The target is a Rap1a immunity protein domain-containing protein from Alphaproteobacteria.

Target sequence: MMKFNKSLFCMVLTLSAQGLQAQDSEGMKLTSDGRFPMVEELCGLVIGDAFAKLTMLKRQNGSPMSEVMADALDADKTFGLSGTMREMVIDAYERPRFSTKEHRERAVADFANEWMLSCYKAQR

Starting nanobody, numbered sequentially: QVQLQESGGGLVQAGGSLRLSCAASGSTELIGSMGWYRQAPGKEREFVAGIIGEVITYYADSVKGRFTISRDNDTVYLQMNSLKPEDTAVYYCAATDRFLVNRPGAVDYWGQGTQVTVSS

Folding the sequences together gives this model.
């Protein structure tokens, strides 16, 4: 098991609310109101529901890794996530792909919960 | 199959506001990102704003601070404030199963467009 996830989680989470720069011109907003998300928003909505769920959906639906990785690298750059999306894609593609709808949905939920849990642990 | 239907366009004076809406219908469970593009006469279609899920927003530099994108389930909104004549364009709703909708090649579904005209 690779150690990258904990370091990348720390980097994402150390972007904490040092104060949202007013009018950030780079589009670096993780919430619609532009503030840095609280831990529940960051870990639940951003990491779990938005990024991890979509990443594993792509894996389970058979998307080529090269396509998902290219999109993930663009997201890392766009939101300043220091390679978190790159590592998330690697993690997703290390996991089995399932043939039934029920098992695919389980894989998505488990993956999102694992990333969400790691996020909360890093915020203790 | 996903269908996108825009509404809310119209004529407004410079400095004014409009709110666009886009409703998605059909097989919407795999839509990851939605957003807005615009096309002025004689120009290429350009990205305006996008949203991943309901919380992660991103904007073109030309509209940042004036436009706000939001999403409630399968409906996405664009609140446009402090409108300028250069915002005049046909506005298109866009949706994708990818992370970002910020380039045309990433867009899987387009709406038919709604005209926004900002008079001086």
């Amino acid at each position: 098991m690779m150690k990258f996830n904990k370091s990348l989680f720390c980097m994402v989470l150390t972007l904490s609310a040092q104060g949202l720069q007013a009018q950030d011109s780079e589009g670096m907003k993780l919430t619609s109101d532009g503030r840095f998300p609280m831990v529940e928003e960051l870990c639940g909505l951003v990491i779990g529901d938005a990024f991890a769920k979509l990443t594993m959906l792509k894996r389970q639906n058979g998307s080529p890794m090269s396509e998902v990785m290219a999109d993930a690298l663009d997201a890392d750059k766009t939101f300043g996530l220091s390679g978190t999306m790159r590592e998330m894609v690697i993690d997703a593609y290390e996991r089995p792909r399932f043939s039934t709808k029920e098992h695919r949905e389980r894989a998505v939920a488990d993956f999102a919960n694992e990333w969400m849990l790691s996020c909360y642990k890093a915020q203790r | 199959q996903v269908q996108l239907q825009e509404s809310g366009g119209g004529l407004v004076q410079a400095g004014g506001s409009l709110r666009l809406s886009c409703a998605a219908s059909g097989s919407t469970e795999l839509i990851g990102s939605m957003g807005w593009y615009r096309q002025a006469p004689g120009k290429e279609r350009e990205f305006v704003a996008g949203i991943i899920g309901e919380v992660i927003t991103y904007y073109a530099d030309s509209v940042k601070g004036r436009f706000t994108i939001s999403r409630d389930n399968d409906t996405v909104y664009l609140q446009m404030n402090s409108l300028k004549p250069e915002d005049t364009a046909v506005y298109y709703c866009a949706a994708t199963d990818r992370f970002l909708v910020n380039r045309p090649g990433a867009v899987d579904y387009w709406g038919q467009g709604t005209q926004v005209t900002v008079s001086s």

Every structure and outcome here is a computational prediction, not a measurement.

## Variant 1: L30W/V55F

The binder's Leu30, in CDR1, touches target Leu57, and its Val55, in CDR2, touches target Leu45. With both made aromatic, predicted binding is improved, and this becomes the working design.

Trp30 adds target Asn61, while Phe55 spreads across target Thr31, Pro37, Glu41, Leu45 and Val46. The larger side chains probably bury more surface, though their contributions can't be separated.

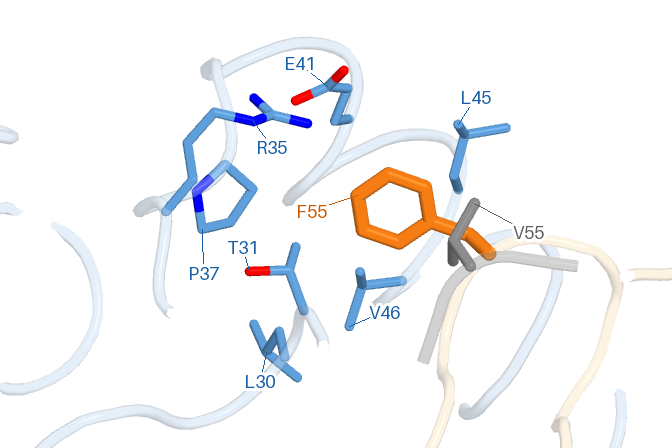
V55F near target Pro37, Leu45 and Val46, with the old side chain gray, the new one orange and target residues blue. Dashes in these pictures mark polar contacts in a single prediction; the description keeps to bonds found in a majority of the models.

## Variant 2: F55V/T57A

Binder Phe55 covers the target patch around Leu45, while Thr57 only grazes target Ser32 and nearby residues. Shrinking both sharply reduces predicted binding. Val55 gains a backbone hydrogen bond to target Ser32, which Ala57 also touches, but that apparently can't replace the ring's contacts with target Thr31, Pro37 and Glu41.

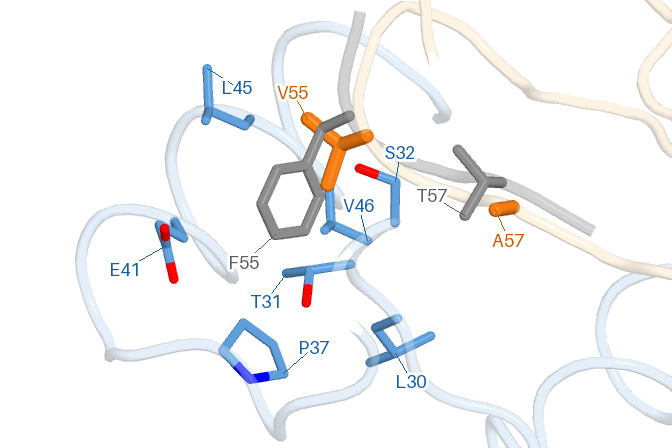
F55V/T57A beside target Ser32, Leu45 and Val46.

## Variant 3: F55L/Y59R

Leucine replaces the binder's ring on the Leu45 patch, and arginine replaces Tyr59, which brushes target Ser32. Predicted binding is reduced. Leu55 makes backbone hydrogen bonds but loses target Pro37 and Val46. Arg59 sits near target Lys29, so charge repulsion may add to the cost.

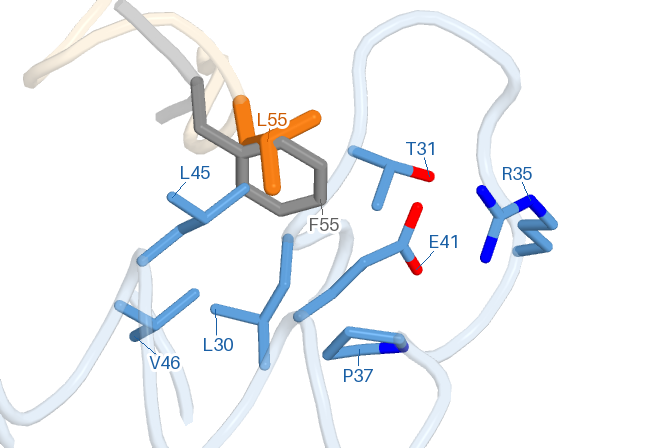
F55L with target Pro37, Glu41 and Leu45.

## Variant 4: F55V/Y58K

Two binder rings change: Phe55 on the Leu45 patch and Tyr58 against target Phe79. Predicted binding is greatly reduced. Val55 keeps only target Leu45, and Lys58 leaves Phe79 for target Met28 and the Glu26 backbone. Binder Ile52, Phe99 and Leu100 also lose contacts, suggesting a wider loosening.

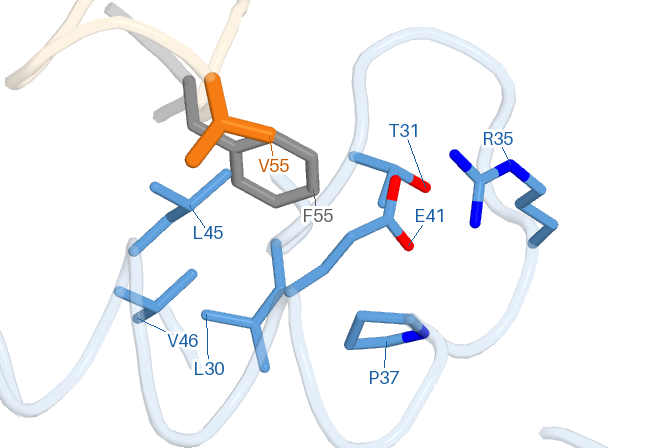
F55V facing target Pro37, Leu45 and Val46.

## Variant 5: F55T/D97Y

Along with Phe55 on its patch, this swaps CDR3's Asp97, which forms a salt bridge with target Lys58. The result is much reduced predicted binding. Thr55 reaches only target Leu45, and Tyr97 holds Lys58 through a backbone hydrogen bond. Lost coverage and lost charge pairing could both matter.

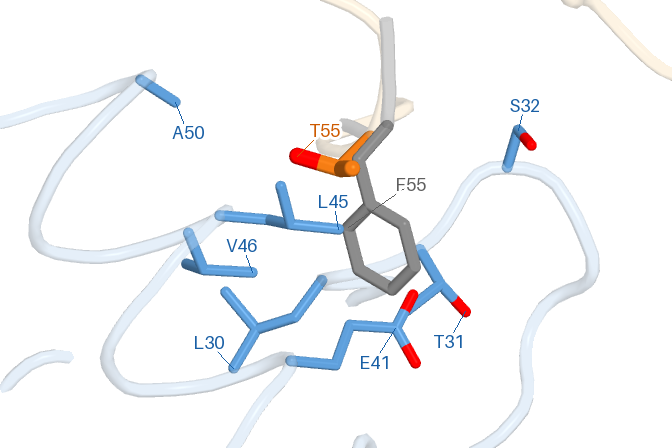
F55T near target Glu41, Leu45 and Val46.

## Variant 6: F55W/N102L

The binder's ring on the Leu45 patch grows, and Asn102, which has no stable target partner, becomes leucine. Predicted binding is strongly reduced. Despite its size, Trp55 contacts only target Leu45, while Leu102 skims target Thr78. Shape seems to matter more than bulk at position 55.

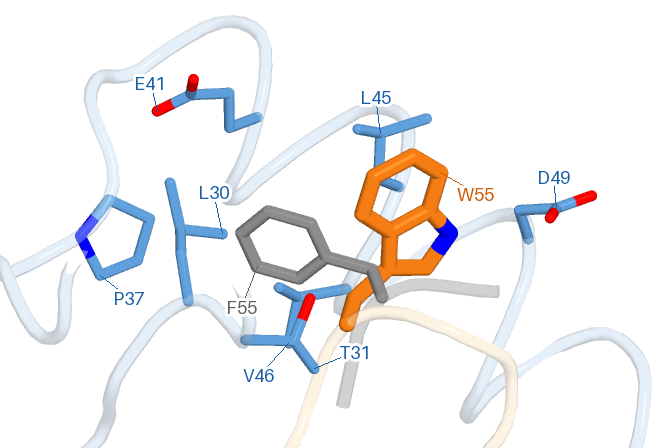
F55W alongside target Pro37, Leu45 and Asp49.

## Variant 7: T57V/N102R

Binder Thr57 lightly touches the target loop around Ser32, and Asn102 makes no lasting contact. Swapping them reduces predicted binding. Yet Val57 rests against target Thr31 and Ser32, and Arg102 gains a salt bridge to target Asp74 and a hydrogen bond to Thr78. These contacts don't explain the loss.

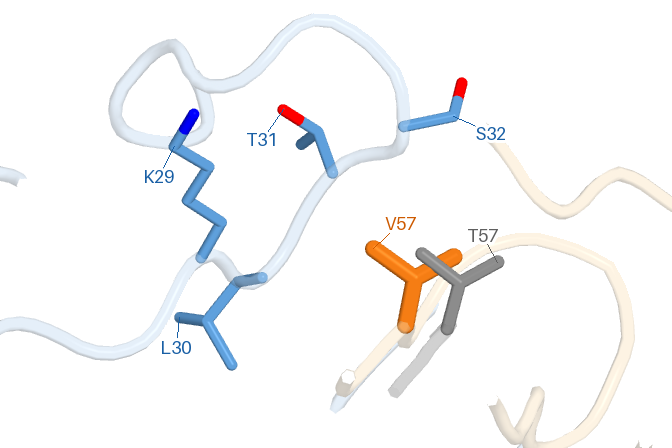
T57V next to target Thr31 and Ser32.

## Variant 8: R98Y/F99A

In CDR3, Arg98 forms a salt bridge with target Asp71, and Phe99 sits in a pocket that includes target Phe51, Leu54 and Met85. Predicted binding is heavily reduced. Tyr98 gives up the salt bridge for broader contact and a hydrogen bond to target Thr55, but Ala99 hardly reaches the pocket walls. Emptying that largely hydrophobic space is a likely cost.

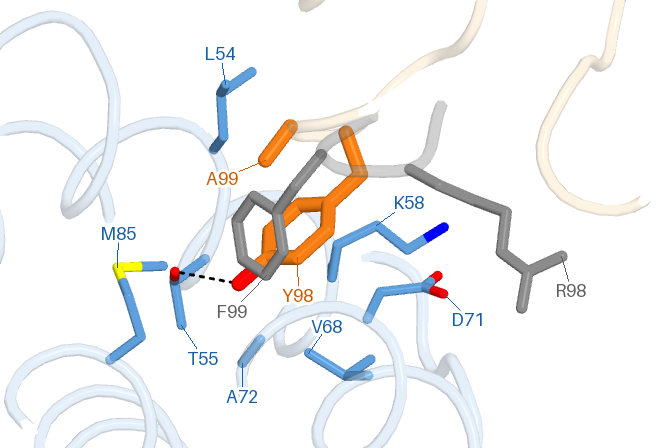
R98Y/F99A among target Leu54, Thr55, Asp71 and Met85.

## Variant 9: D97E/L100N

Binder Asp97 pairs with target Lys58, and Leu100 lies against target Asp74 and Phe79. Predicted binding is improved, so both swaps join the working design.

Asn100 hydrogen-bonds to target Asp74 and Thr78, and an amide plausibly suits these polar neighbours better than leucine does. Glu97 has a backbone hydrogen bond to Lys58 in place of the salt bridge, so that charge pair looks dispensable.

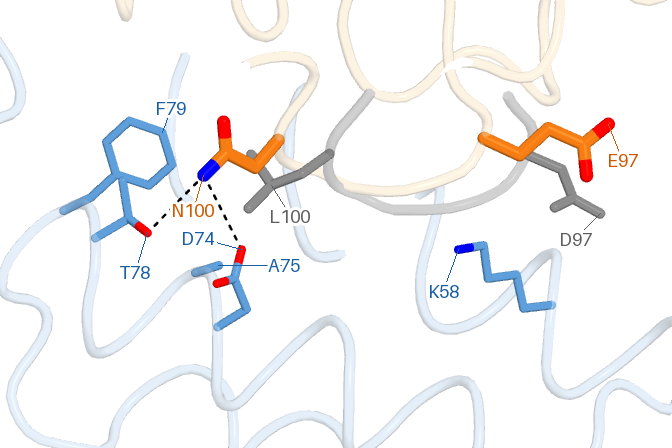
D97E/L100N with target Lys58, Asp74 and Thr78.

## Variant 10: F55V/R98F

Binder Phe55 now also reaches target Leu30, and Arg98 leans on target Asp71. Replacing them leaves predicted binding greatly reduced. Phe98 adds target Lys58 and Val68, but Val55 retains only target Leu45. A ring elsewhere apparently doesn't compensate for uncovering this patch.

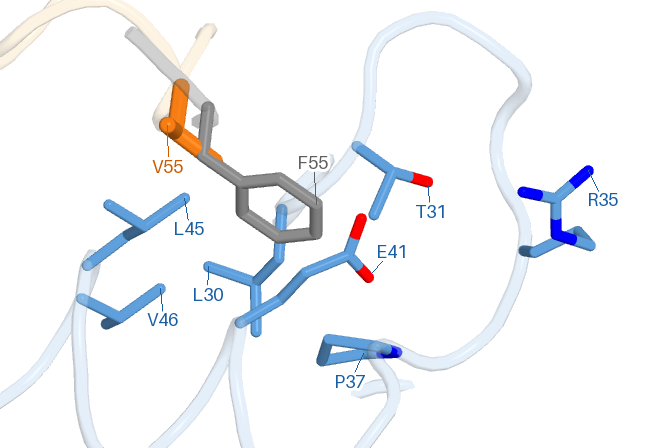
F55V beside target Leu30, Pro37 and Leu45.

## Variant 11: R98F/F99W

This changes binder Arg98, beside target Asp71, and Phe99, in the Phe51 pocket. Predicted binding is reduced. Trp99 nevertheless touches more of the pocket and hydrogen-bonds to the target's Ala50 backbone. Phe98 stays against Asp71, so the cost may lie in replacing a positive charge with a nonpolar ring next to an acid.

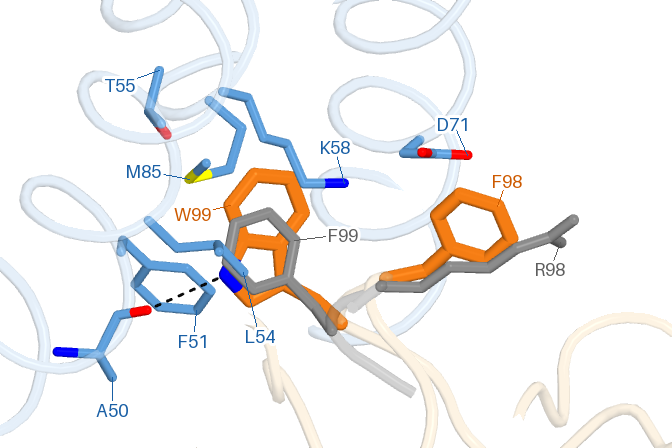
R98F/F99W near target Ala50, Phe51 and Asp71.

## Variant 12: W30L/N100L

Binder Trp30 contacts target Leu57, Lys58 and Asn61, while Asn100 bonds to target Asp74 and Thr78. Returning both to leucine reduces predicted binding. The binder's Leu30 makes only glancing contact, and Leu100 can't form side-chain hydrogen bonds. At least one of the earlier swaps therefore seems useful.

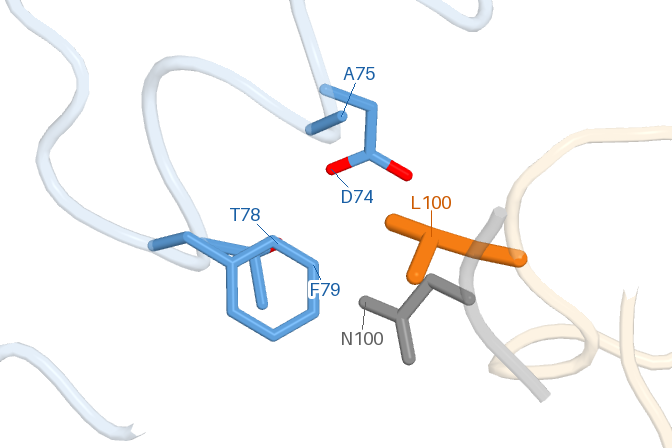
N100L against target Asp74, Thr78 and Phe79.

## Variant 13: G32W/F99V

CDR1's Gly32 just brushes target Leu54, which also lines the pocket holding binder Phe99. With these swaps, predicted binding is sharply reduced. The binder can't be placed reliably, so there are no contacts to interpret. Crowding by Trp32 and an underfilled pocket are both possible.

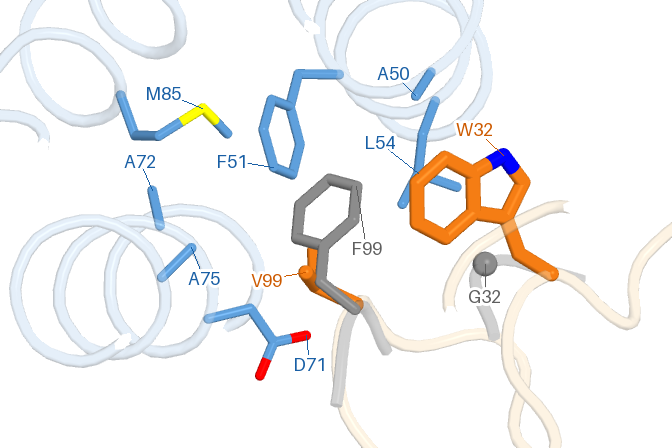
G32W/F99V with target Phe51, Leu54 and Met85.

## Variant 14: I56S/N100S

Binder Ile56 nestles among target Leu30, Val46, Phe51 and Phe79, and Asn100 bonds to target Asp74 and Thr78. Two serines leave predicted binding much reduced. Ser56 trades that hydrophobic cluster for a hydrogen bond to the target's Leu45 backbone, while Ser100 touches Phe79 but loses the amide's bonds. Either loss could be responsible.

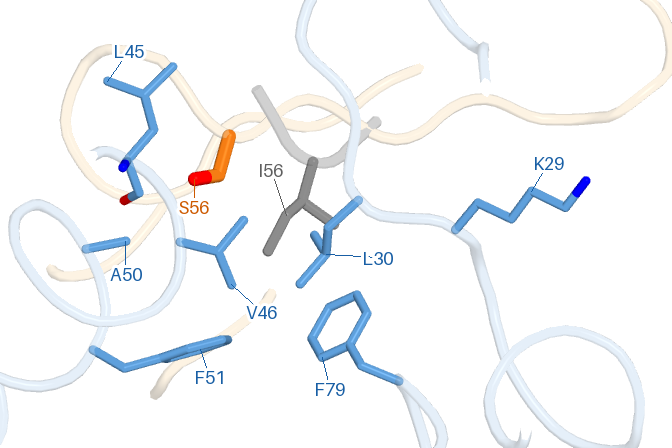
I56S among target Val46, Phe51 and Phe79.

## Variant 15: F55Y/F99T

Both binder phenylalanines, on the Leu45 patch and in the Phe51 pocket, give way to hydroxyl-bearing residues. Predicted binding is strongly reduced. Tyr55 keeps only target Leu45, plus a backbone bond to Ser32. Thr99 hydrogen-bonds to target Asp71 but vacates most of the pocket. Polar bonds appear to be poor substitutes for nonpolar burial here.

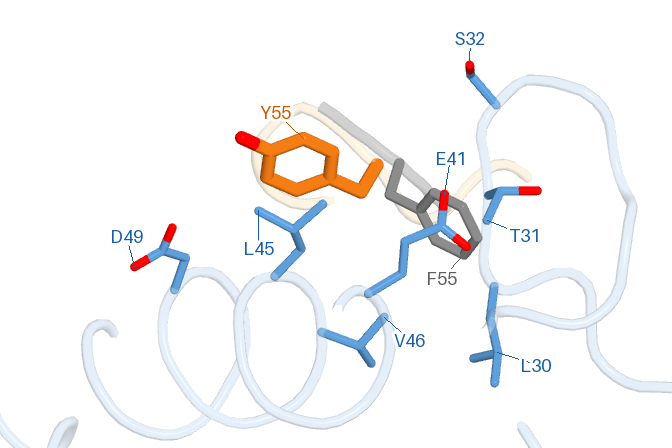
F55Y near target Ser32, Glu41 and Leu45.

## Variant 16: E97D/F99L

Binder Glu97, whose backbone bonds to target Lys58, reverts to aspartate, and the pocket-filling Phe99 becomes leucine. Predicted binding is greatly reduced, and no trustworthy arrangement of the complex emerges. Since Asp97 is tolerated in earlier designs, suspicion falls on Leu99, which is hydrophobic but lacks a broad, flat face.

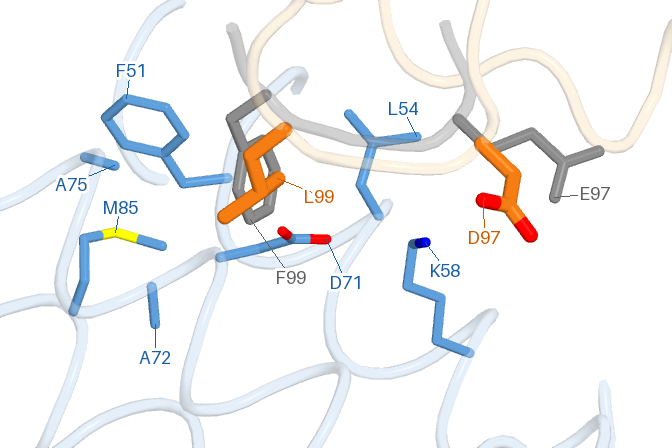
E97D/F99L with target Phe51, Lys58 and Met85.

## Variant 17: I52V/F99W

Binder Ile52 touches target Phe51 and Phe79, and Phe99 meets the same Phe51 in the pocket. Trimming one and enlarging the other improves predicted binding, and both swaps are kept.

Val52 preserves both contacts. Trp99 adds target Thr55 and Ala72 and a hydrogen bond to the Ala50 backbone. Trp99 also appears in the less favorable variant 11, so context matters: keeping Arg98 may help, or the smaller Val52 may make room.

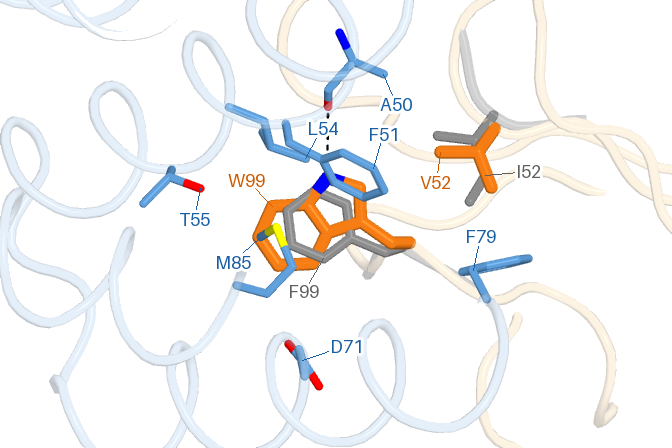
I52V/F99W among target Ala50, Phe51, Thr55 and Phe79.

## The final design

Variant 17 is the best overall, carrying L30W/I52V/V55F/D97E/F99W/L100N. Its predicted binding is greatly improved over the start, and its interface is modelled with confidence.

Final sequence: QVQLQESGGGLVQAGGSLRLSCAASGSTEWIGSMGWYRQAPGKEREFVAGIVGEFITYYADSVKGRFTISRDNDTVYLQMNSLKPEDTAVYYCAATERWNVNRPGAVDYWGQGTQVTVSS

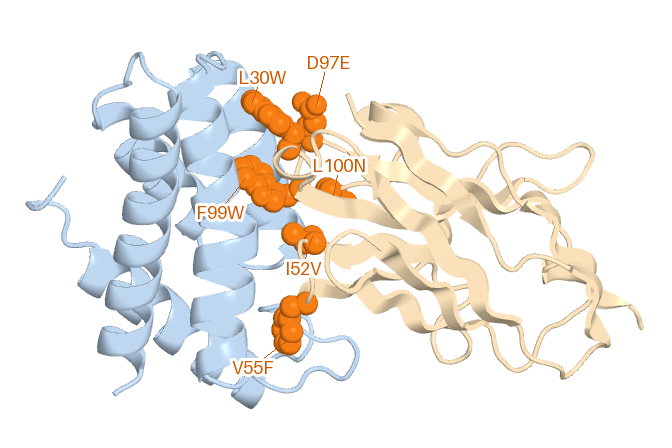
The final complex, with the target pale blue, the binder pale orange and changed side chains as orange spheres.

## What this target wants

Every swap comes paired with another, so single-position preferences are inferences. The predictions favor two aromatic anchors on the binder: phenylalanine at 55, spread over the target's Leu45 patch, and phenylalanine or tryptophan at 99, filling the Phe51 pocket. Tryptophan does best alongside Val52 and Arg98.

Around these, they favor hydrophobic Val52, Ile56 and Tyr58 against target Phe79, and a broad Trp30 over target Leu57. The polar parts of the site suit Asn100 by target Asp74 and Thr78, and Arg98 by target Asp71.

Designs fare worse in the predictions with any other residue tried at 55, a smaller nonaromatic residue at 99, a ring at 98, serine at 56, or a positive charge at 58 or 59. Extra hydrogen bonds don't rescue a design that loses either aromatic anchor.